Mutating a minibinder against a plasmid activator protein

The target is the plasmid replication, integration and excision activator from Microbacteriaceae, possibly just one domain of it.

Target sequence: MPVKKTGLPVISETYFGGPAYAVGEVEQLMEFENGQAVKQQHDPRTNKPMWTVRVFDADPEAPKGQGEVTVKIVSATHPTLPPELPGLPFRPVIFDDLVVVPYVKEGAGRPRVAYSLRAGGIRPAIVKKAGDS

Starting binder, 83 residues: SEEELLEMEAELRRQEEIMDEMNADIKRNEARLRELKAQPDSADNREEIRRLKRLLYRQYRNALREYKKYQRDLDRYRRARAQ

The two are predicted to dock like this:
């Protein structure tokens, strides 16, 4: 019997229009109780730990007004980011097994559909070197 | 022409200086954010953290836009030089 999967698989380079530009560090995706982080969340499908990476979209037509998205990584081990580009705060990456996951966002008004990003891995992207003539 | 190539080189250097300045500002704000997060929780502290996060998000977007523009201009220069 086929198992129906949630989320829409996408290719990382297609979704981001090239490399995804990560900033900062990989963080554990924490569960909170009474405003305090208590433990790292695990993906209910795989029971693997979950992590987060902050990414800025290079496309100036990116979704509304922010240009930053958070990608959740499902990985048994701590994902590793490449170093920052020389003189810039960006770490160029490609996400493995990237999916767009719909969810219902509860708010003060009526509920609406929102989207989150989940990946099974992360690897360095190749970018052009500055200063090459 | 040689004159056009020199003008392109000057513009690329100017863009590199702009990106360096943007990154320096970003690093200062990142350091301030780390400093605030190390302090005891308070309403004023949380407000400043939120303000810095919003500022940093705008700065990252602006820096990335400039970087992508620089890459396009660099590609144009390389093609012109190869002729």
């Amino acid at each position: 019997m086929p198992v129906k999967k949630t989320g829409l698989p996408v290719i990382s380079e297609t979704y981001f229009g090239g490399p995804a530009y990560a900033v900062g560090e990989v963080e554990q995706l924490m569960e909170f109780e009474n405003g305090q982080a208590v433990k790292q969340q695990h993906d209910p499908r795989t029971n693997k730990p979950m992590w987060t990476v902050r990414v800025f979209d290079a496309d100036p037509e990116a979704p509304k007004g922010q240009g930053e998205v958070t990608v959740k990584i499902v990985s048994a081990t701590h994902p590793t980011l490449p170093p920052e580009l020389p003189g810039l705060p960006f770490r160029p990456v490609i996400f493995d097994d990237l999916v767009v996951v719909p969810y219902v966002k509860e708010g003060a008004g009526r509920p609406r559909v929102a989207y989150s990003l989940r990946a099974g891995g992360i690897r360095p992207a190749i970018v052009k070197k500055a200063g090459d003539s | 022409s040689e004159e056009e190539l020199l003008e392109m080189e000057a513009e690329l250097r100017r863009q590199e200086e702009i990106m360096d300045e943007m990154n320096a500002d970003i690093k200062r704000n990142e350091a301030r954010l780390r400093e605030l997060k190390a302090q005891p929780d308070s309403a004023d502290n949380r407000e400043e953290i939120r303000r810095l996060k919003r500022l940093l998000y705008r700065q990252y977007r602006n820096a990335l836009r400039e970087y992508k523009k620089y890459q396009r201009d660099l590609d144009r220069y390389r093609r012109a030089r190869a002729q």

Every structure and outcome here is a computer prediction, not a laboratory measurement.

1. Is the binder variant M19F, Y67A, D75V an upgrade over the starting design, our first incumbent? No, it is a predicted downgrade, with no reliable binding position. In the incumbent, M19 rests against the target's L88, Y67 against L85 and L88, and D75 has no steady partner. Losing the tyrosine ring may uncover that greasy patch, but the three mutations cannot be judged separately.

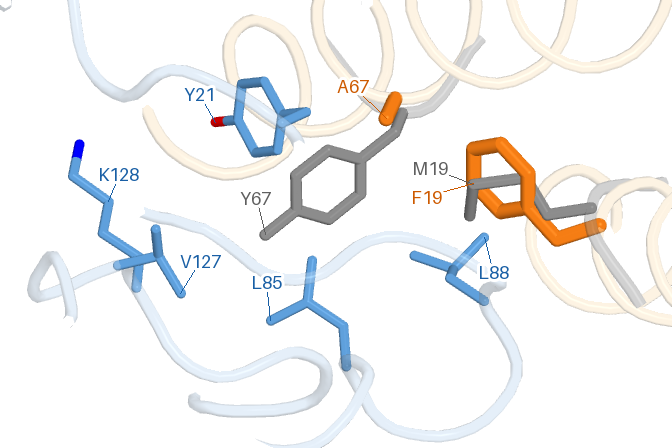
Y67A and M19F overlaid on the earlier pose near target Y21, L85 and L88, with old side chains gray, new ones orange and target residues blue. Here and below, any dashes link polar atoms that lie close in one sampled model; the text counts only contacts that most of the models share.

2. Does L74E bring stronger binding than the incumbent's? Yes, stronger binding is predicted, and this variant takes over. On the binder's second helix, L74 has no lasting target contact, and the glutamate only grazes the target's A130. That hardly explains the gain, though shedding an unpartnered greasy side chain might help.

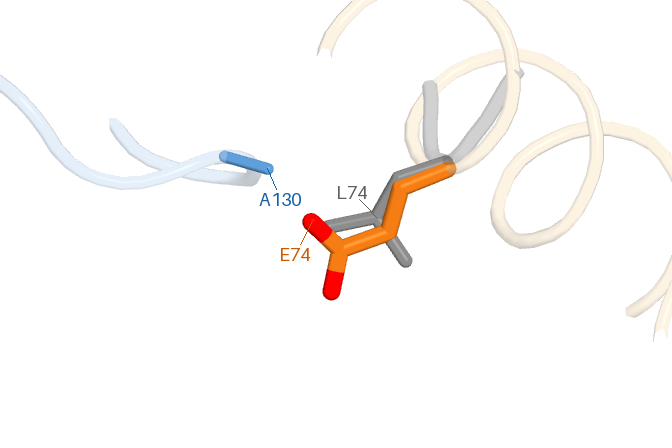
L74E near target A130, with the old binder overlaid on the new pose.

3. Would E30L, K37H, R61M bind better or worse than the incumbent? Far worse, by prediction, and the variant cannot be placed with confidence. The binder's E30 sits uncomfortably near the target's like-charged E84, K37 has no steady partner, and R61 leans on the target's F56. Any relief from removing that repulsion seems outweighed, though the culprit is unclear.

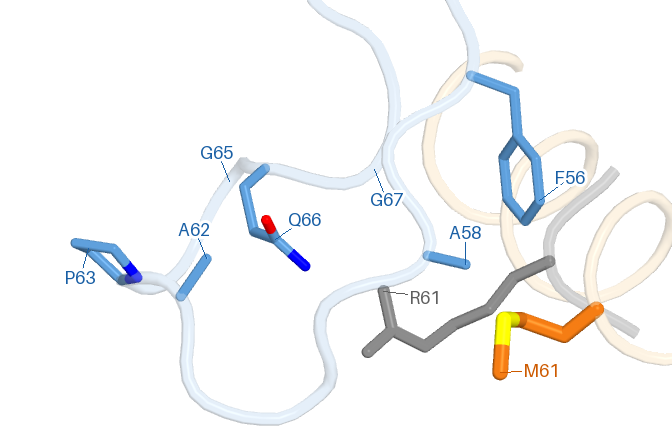
R61M near target F56, Q66 and G67.

4. Is K27M, Y67L, R78N an upgrade? No, it is a steep predicted downgrade, again without a dependable pose. Methionine cannot keep K27's salt bridge to the target's E84, and leucine has less reach than Y67 across the target's L85 and L88. Either could matter, whereas R78 only skims the target's G131.

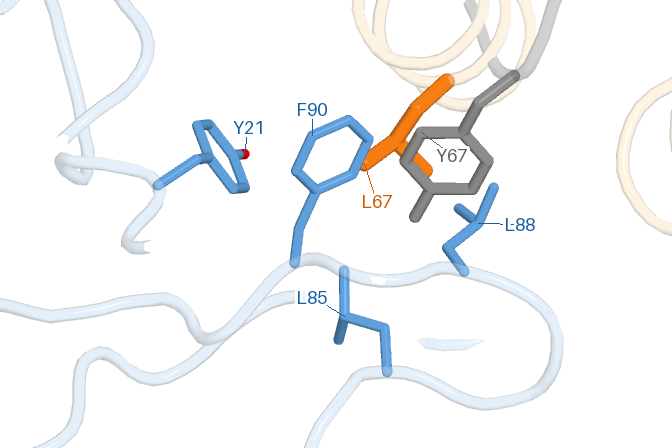
Y67L near target Y21, L85, L88 and F90.

5. Does A63L strengthen binding? Yes, predicted binding is much stronger, making this the incumbent. The alanine, on the second helix, reaches only the target's F90, while leucine nestles against L88, P89 and F90 together. The larger side chain probably fills spare room beside this hydrophobic loop and shields it from water.

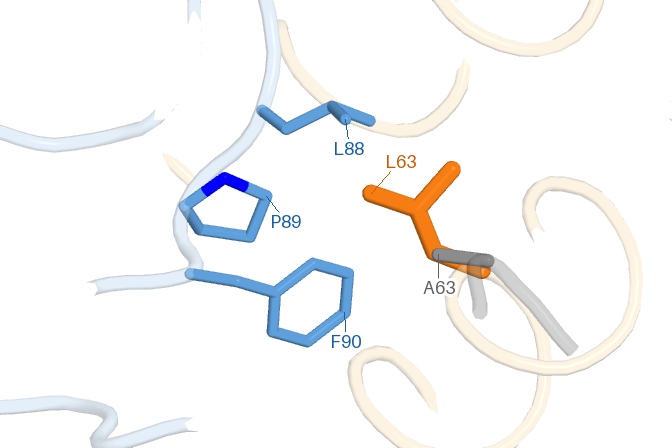
A63L beside target L88, P89 and F90.

6. Would I26D, Y57K, Y67V bind better or worse? Much worse, the prediction says. Each position loses ground on the target: aspartate scarcely reaches the P89 that I26 covers, lysine keeps Y57's contact with E68 but drops R54, and valine keeps L88 but drops L85. The thinner packing plausibly outweighs a new salt bridge from binder E30 to target R54.

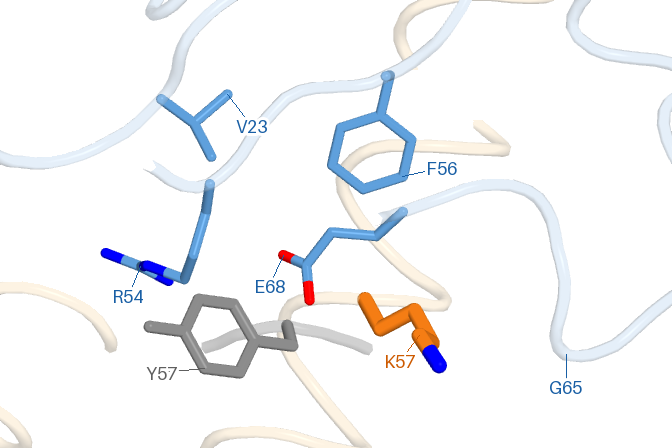
Y57K near target V23, R54, F56 and E68.

7. Is K68M an upgrade? No, it is a predicted downgrade. In this incumbent, K68 both lies against the target's Y21 and hydrogen-bonds to it, and methionine keeps only the packing. The missing hydrogen bond is a likely cost, although a salt bridge from binder K37 to target E27 also disappears.

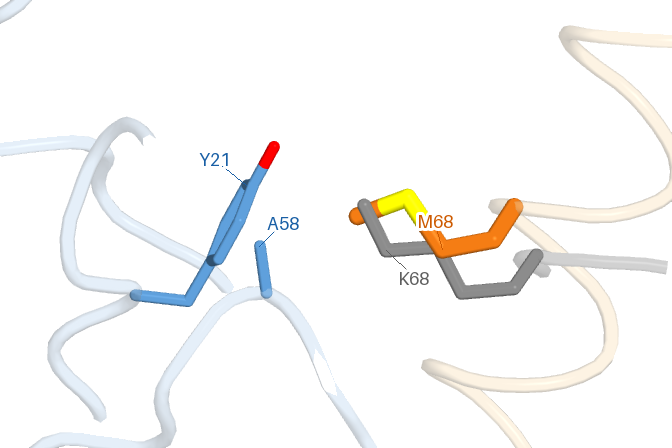
K68M near target Y21 and A58.

8. Does N23L, R61I, L64H yield stronger binding? No, predicted binding weakens sharply. Leucine cannot make N23's hydrogen bond to the backbone of target G87, and I61 settles against target E68. H64 keeps the target's F56 and F90 and bonds to the D57 backbone, but loses Y21. A polar ring may suit this aromatic cluster poorly, though the blame could be shared.

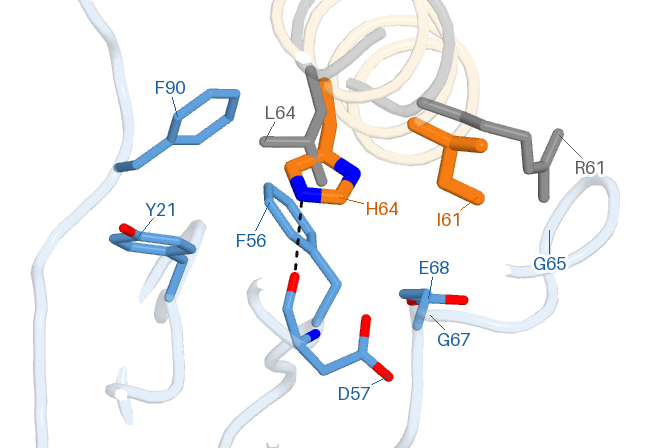
L64H and R61I near target Y21, F56, D57, E68 and F90.

9. Would Y60I, L64F, Y67H bind better or worse? Far worse in the model, and the binder shifts. I60 keeps the tyrosine's target partners, V23, F56, P89 and F90. F64 trades the target's F56 for A58 and P60, H67 lets go of L85, and binder K68 loses its hydrogen bond. Reshaping three central side chains together may spoil the fit.

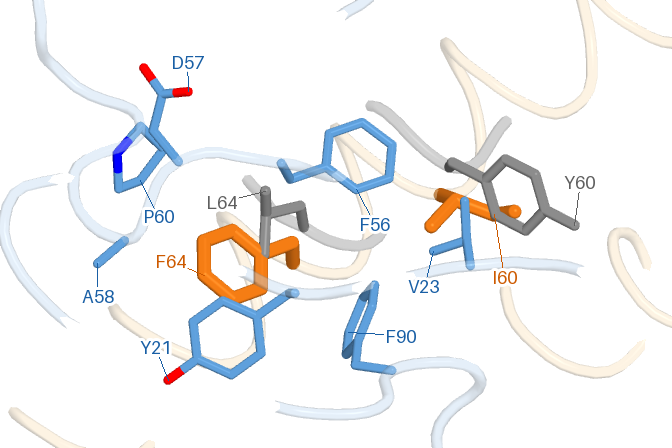
Y60I and L64F near target Y21, V23, F56, A58 and F90.

10. Is Y60V an upgrade? No, it is a large predicted downgrade. Y60 spans the target's V23, F56, P89 and F90, whereas valine reaches only the two phenylalanines. The pose slides, and despite new contacts elsewhere, binder I26 leaves target P89. The broad ring appears to seat the binder in a way a short, branched side chain cannot.

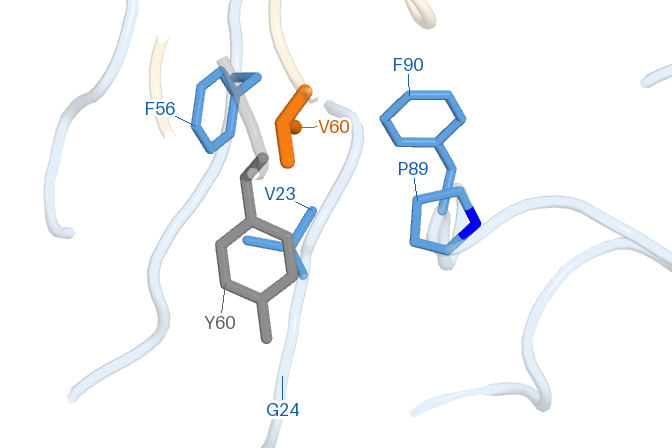
Y60V near target V23, F56, P89 and F90.

11. Does Y57M, L64F, Q71M produce stronger binding? Yes, it is predicted to, and all three mutations join the incumbent. Flexible M57 adds the target's V23 and F56 to the tyrosine's R54 and E68. F64 keeps the target's Y21, F56 and F90 and adds D57, while M71 just brushes K128. Binder K37 and R61 gain salt bridges to target E25 and E68, though K68 loses its bond to Y21. Fuller packing around F56 may help, but no single mutation can take the credit.

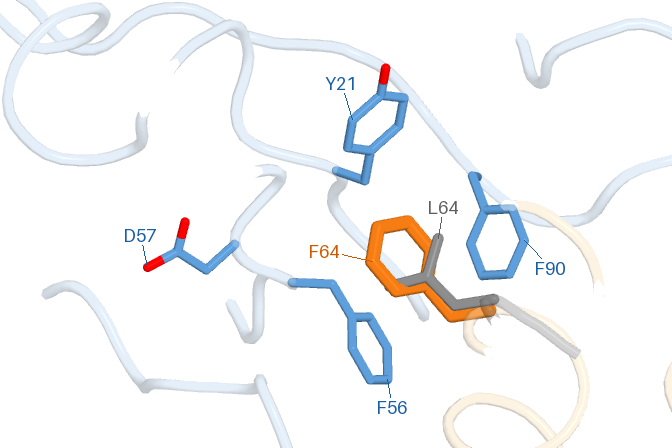
L64F among target Y21, F56, D57 and F90.

12. Would L6R, R50A, K68M bind better or worse? Neither: predicted binding is about the same, so the incumbent stays. Binder positions 6 and 50 have no steady target contact before or after. K68 now only skirts the target's D57, A58 and D59, and methionine settles against A58, apparently an even trade.

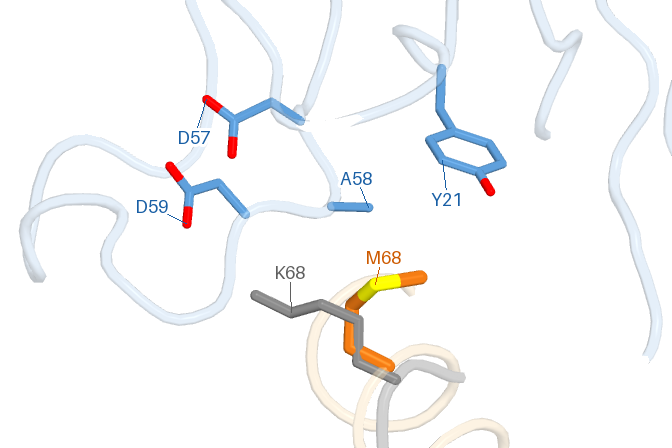
K68M near target Y21, D57, A58 and D59.

13. Is L63F, K68I, R78V an upgrade? No, it is a severe predicted downgrade, with a different pose altogether. Position 63 leaves the target's L88, P89 and F90 for V3 and L8, I68 lands on P102, Y103 and V104, and V78 loses the arginine's contact with A130. Phenylalanine may be too bulky for the leucine's niche, but it is not tested alone.

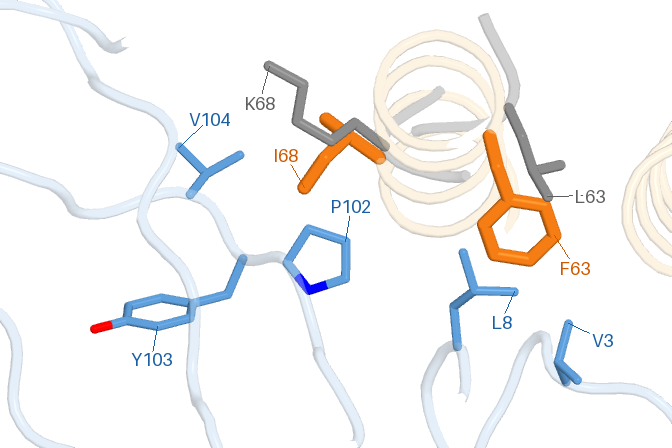
K68I and L63F near target V3, L8, P102, Y103 and V104, with the old binder overlaid on the new pose.

14. Does K68M alone strengthen this incumbent's binding? No, predicted binding matches the incumbent's, and the mutation is left behind. Methionine again meets the target's A58. The same swap hurts in variant 7, where the lysine hydrogen-bonds to target Y21. With that bond already gone, there seems to be little to lose.

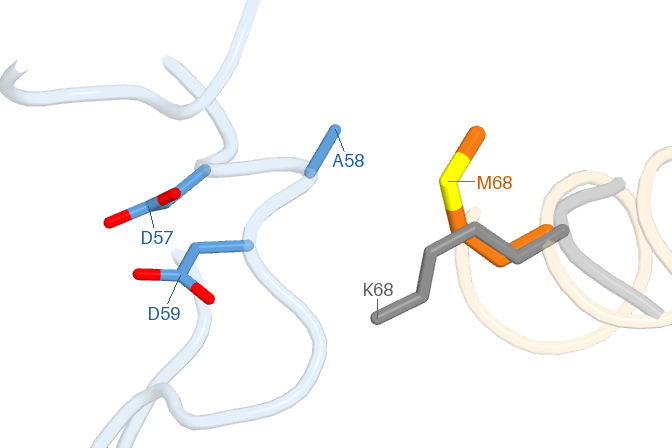
K68M near target D57, A58 and D59.

15. Would D75N bind better or worse? Neither, according to the prediction, so D75 stays. Neither aspartate nor asparagine holds a contact with the target, which suggests that the charge at this spot on the second helix matters little.

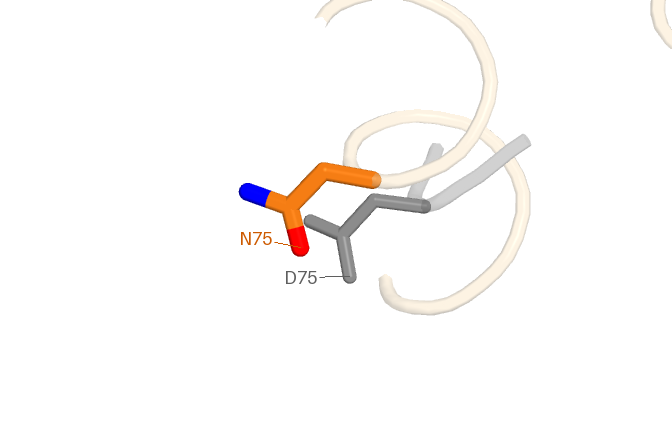
D75N, with no target residue close enough to draw.

16. Is E74G an upgrade? No, it is a predicted sideways move, and E74 remains. Glycine gives up the faint touch on the target's A130 at no evident cost. This hints that the gain in variant 2 owes more to removing leucine than to adding glutamate.

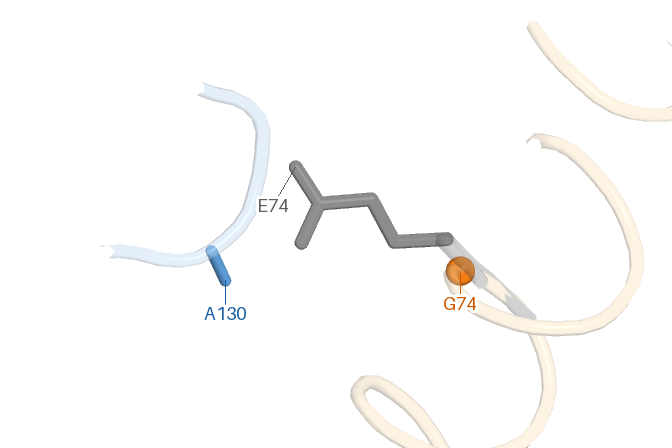
E74G near target A130.

The best design overall is variant 11, which carries Y57M, A63L, L64F, Q71M and L74E. Its interface is modelled with confidence, and it is predicted to bind far better than the starting binder.

Final sequence: SEEELLEMEAELRRQEEIMDEMNADIKRNEARLRELKAQPDSADNREEIRRLKRLLMRQYRNLFREYKKYMRDEDRYRRARAQ

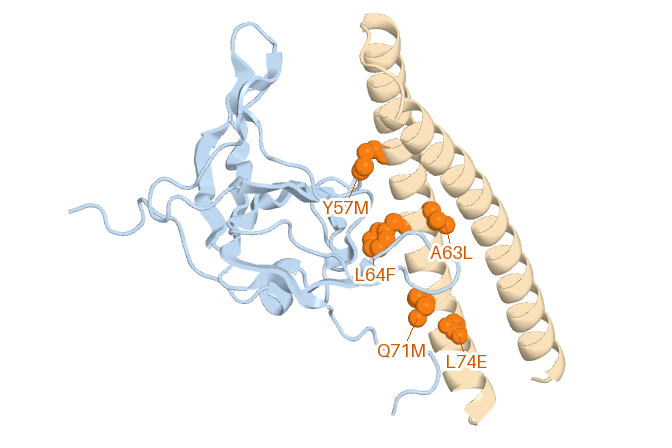
The whole final complex, with the target pale blue, the binder pale orange and side chains that differ from the start as orange spheres.

So what does this target want? The predictions favor a second helix that covers its Y21, V23, F56 and L85 and its L88, P89 and F90 loop with well-fitted hydrophobic side chains. The clearest cases are a broad tyrosine at binder position 60 and leucine rather than alanine at 63. M57 and F64 are favored as part of a group, and every variant that replaces Y67 fares worse, though always alongside other mutations.

Around that core, the favored design keeps I26 against target P89, a hydrogen bond from N23 to the target's G87 backbone, and salt bridges from binder K27, K37, K53 and R61 to target E84, E25, E27 and E68, respectively. These are not tested individually. Lysine at 68 seems to matter only when it can bond to target Y21, while 74 and 75 tolerate some change.

The predictions argue against shrinking Y60 or leaving leucine at 74. More tentatively, they discourage smaller side chains at 67, a bulky ring at 63, and new polar or charged groups at 26, 57 and 64.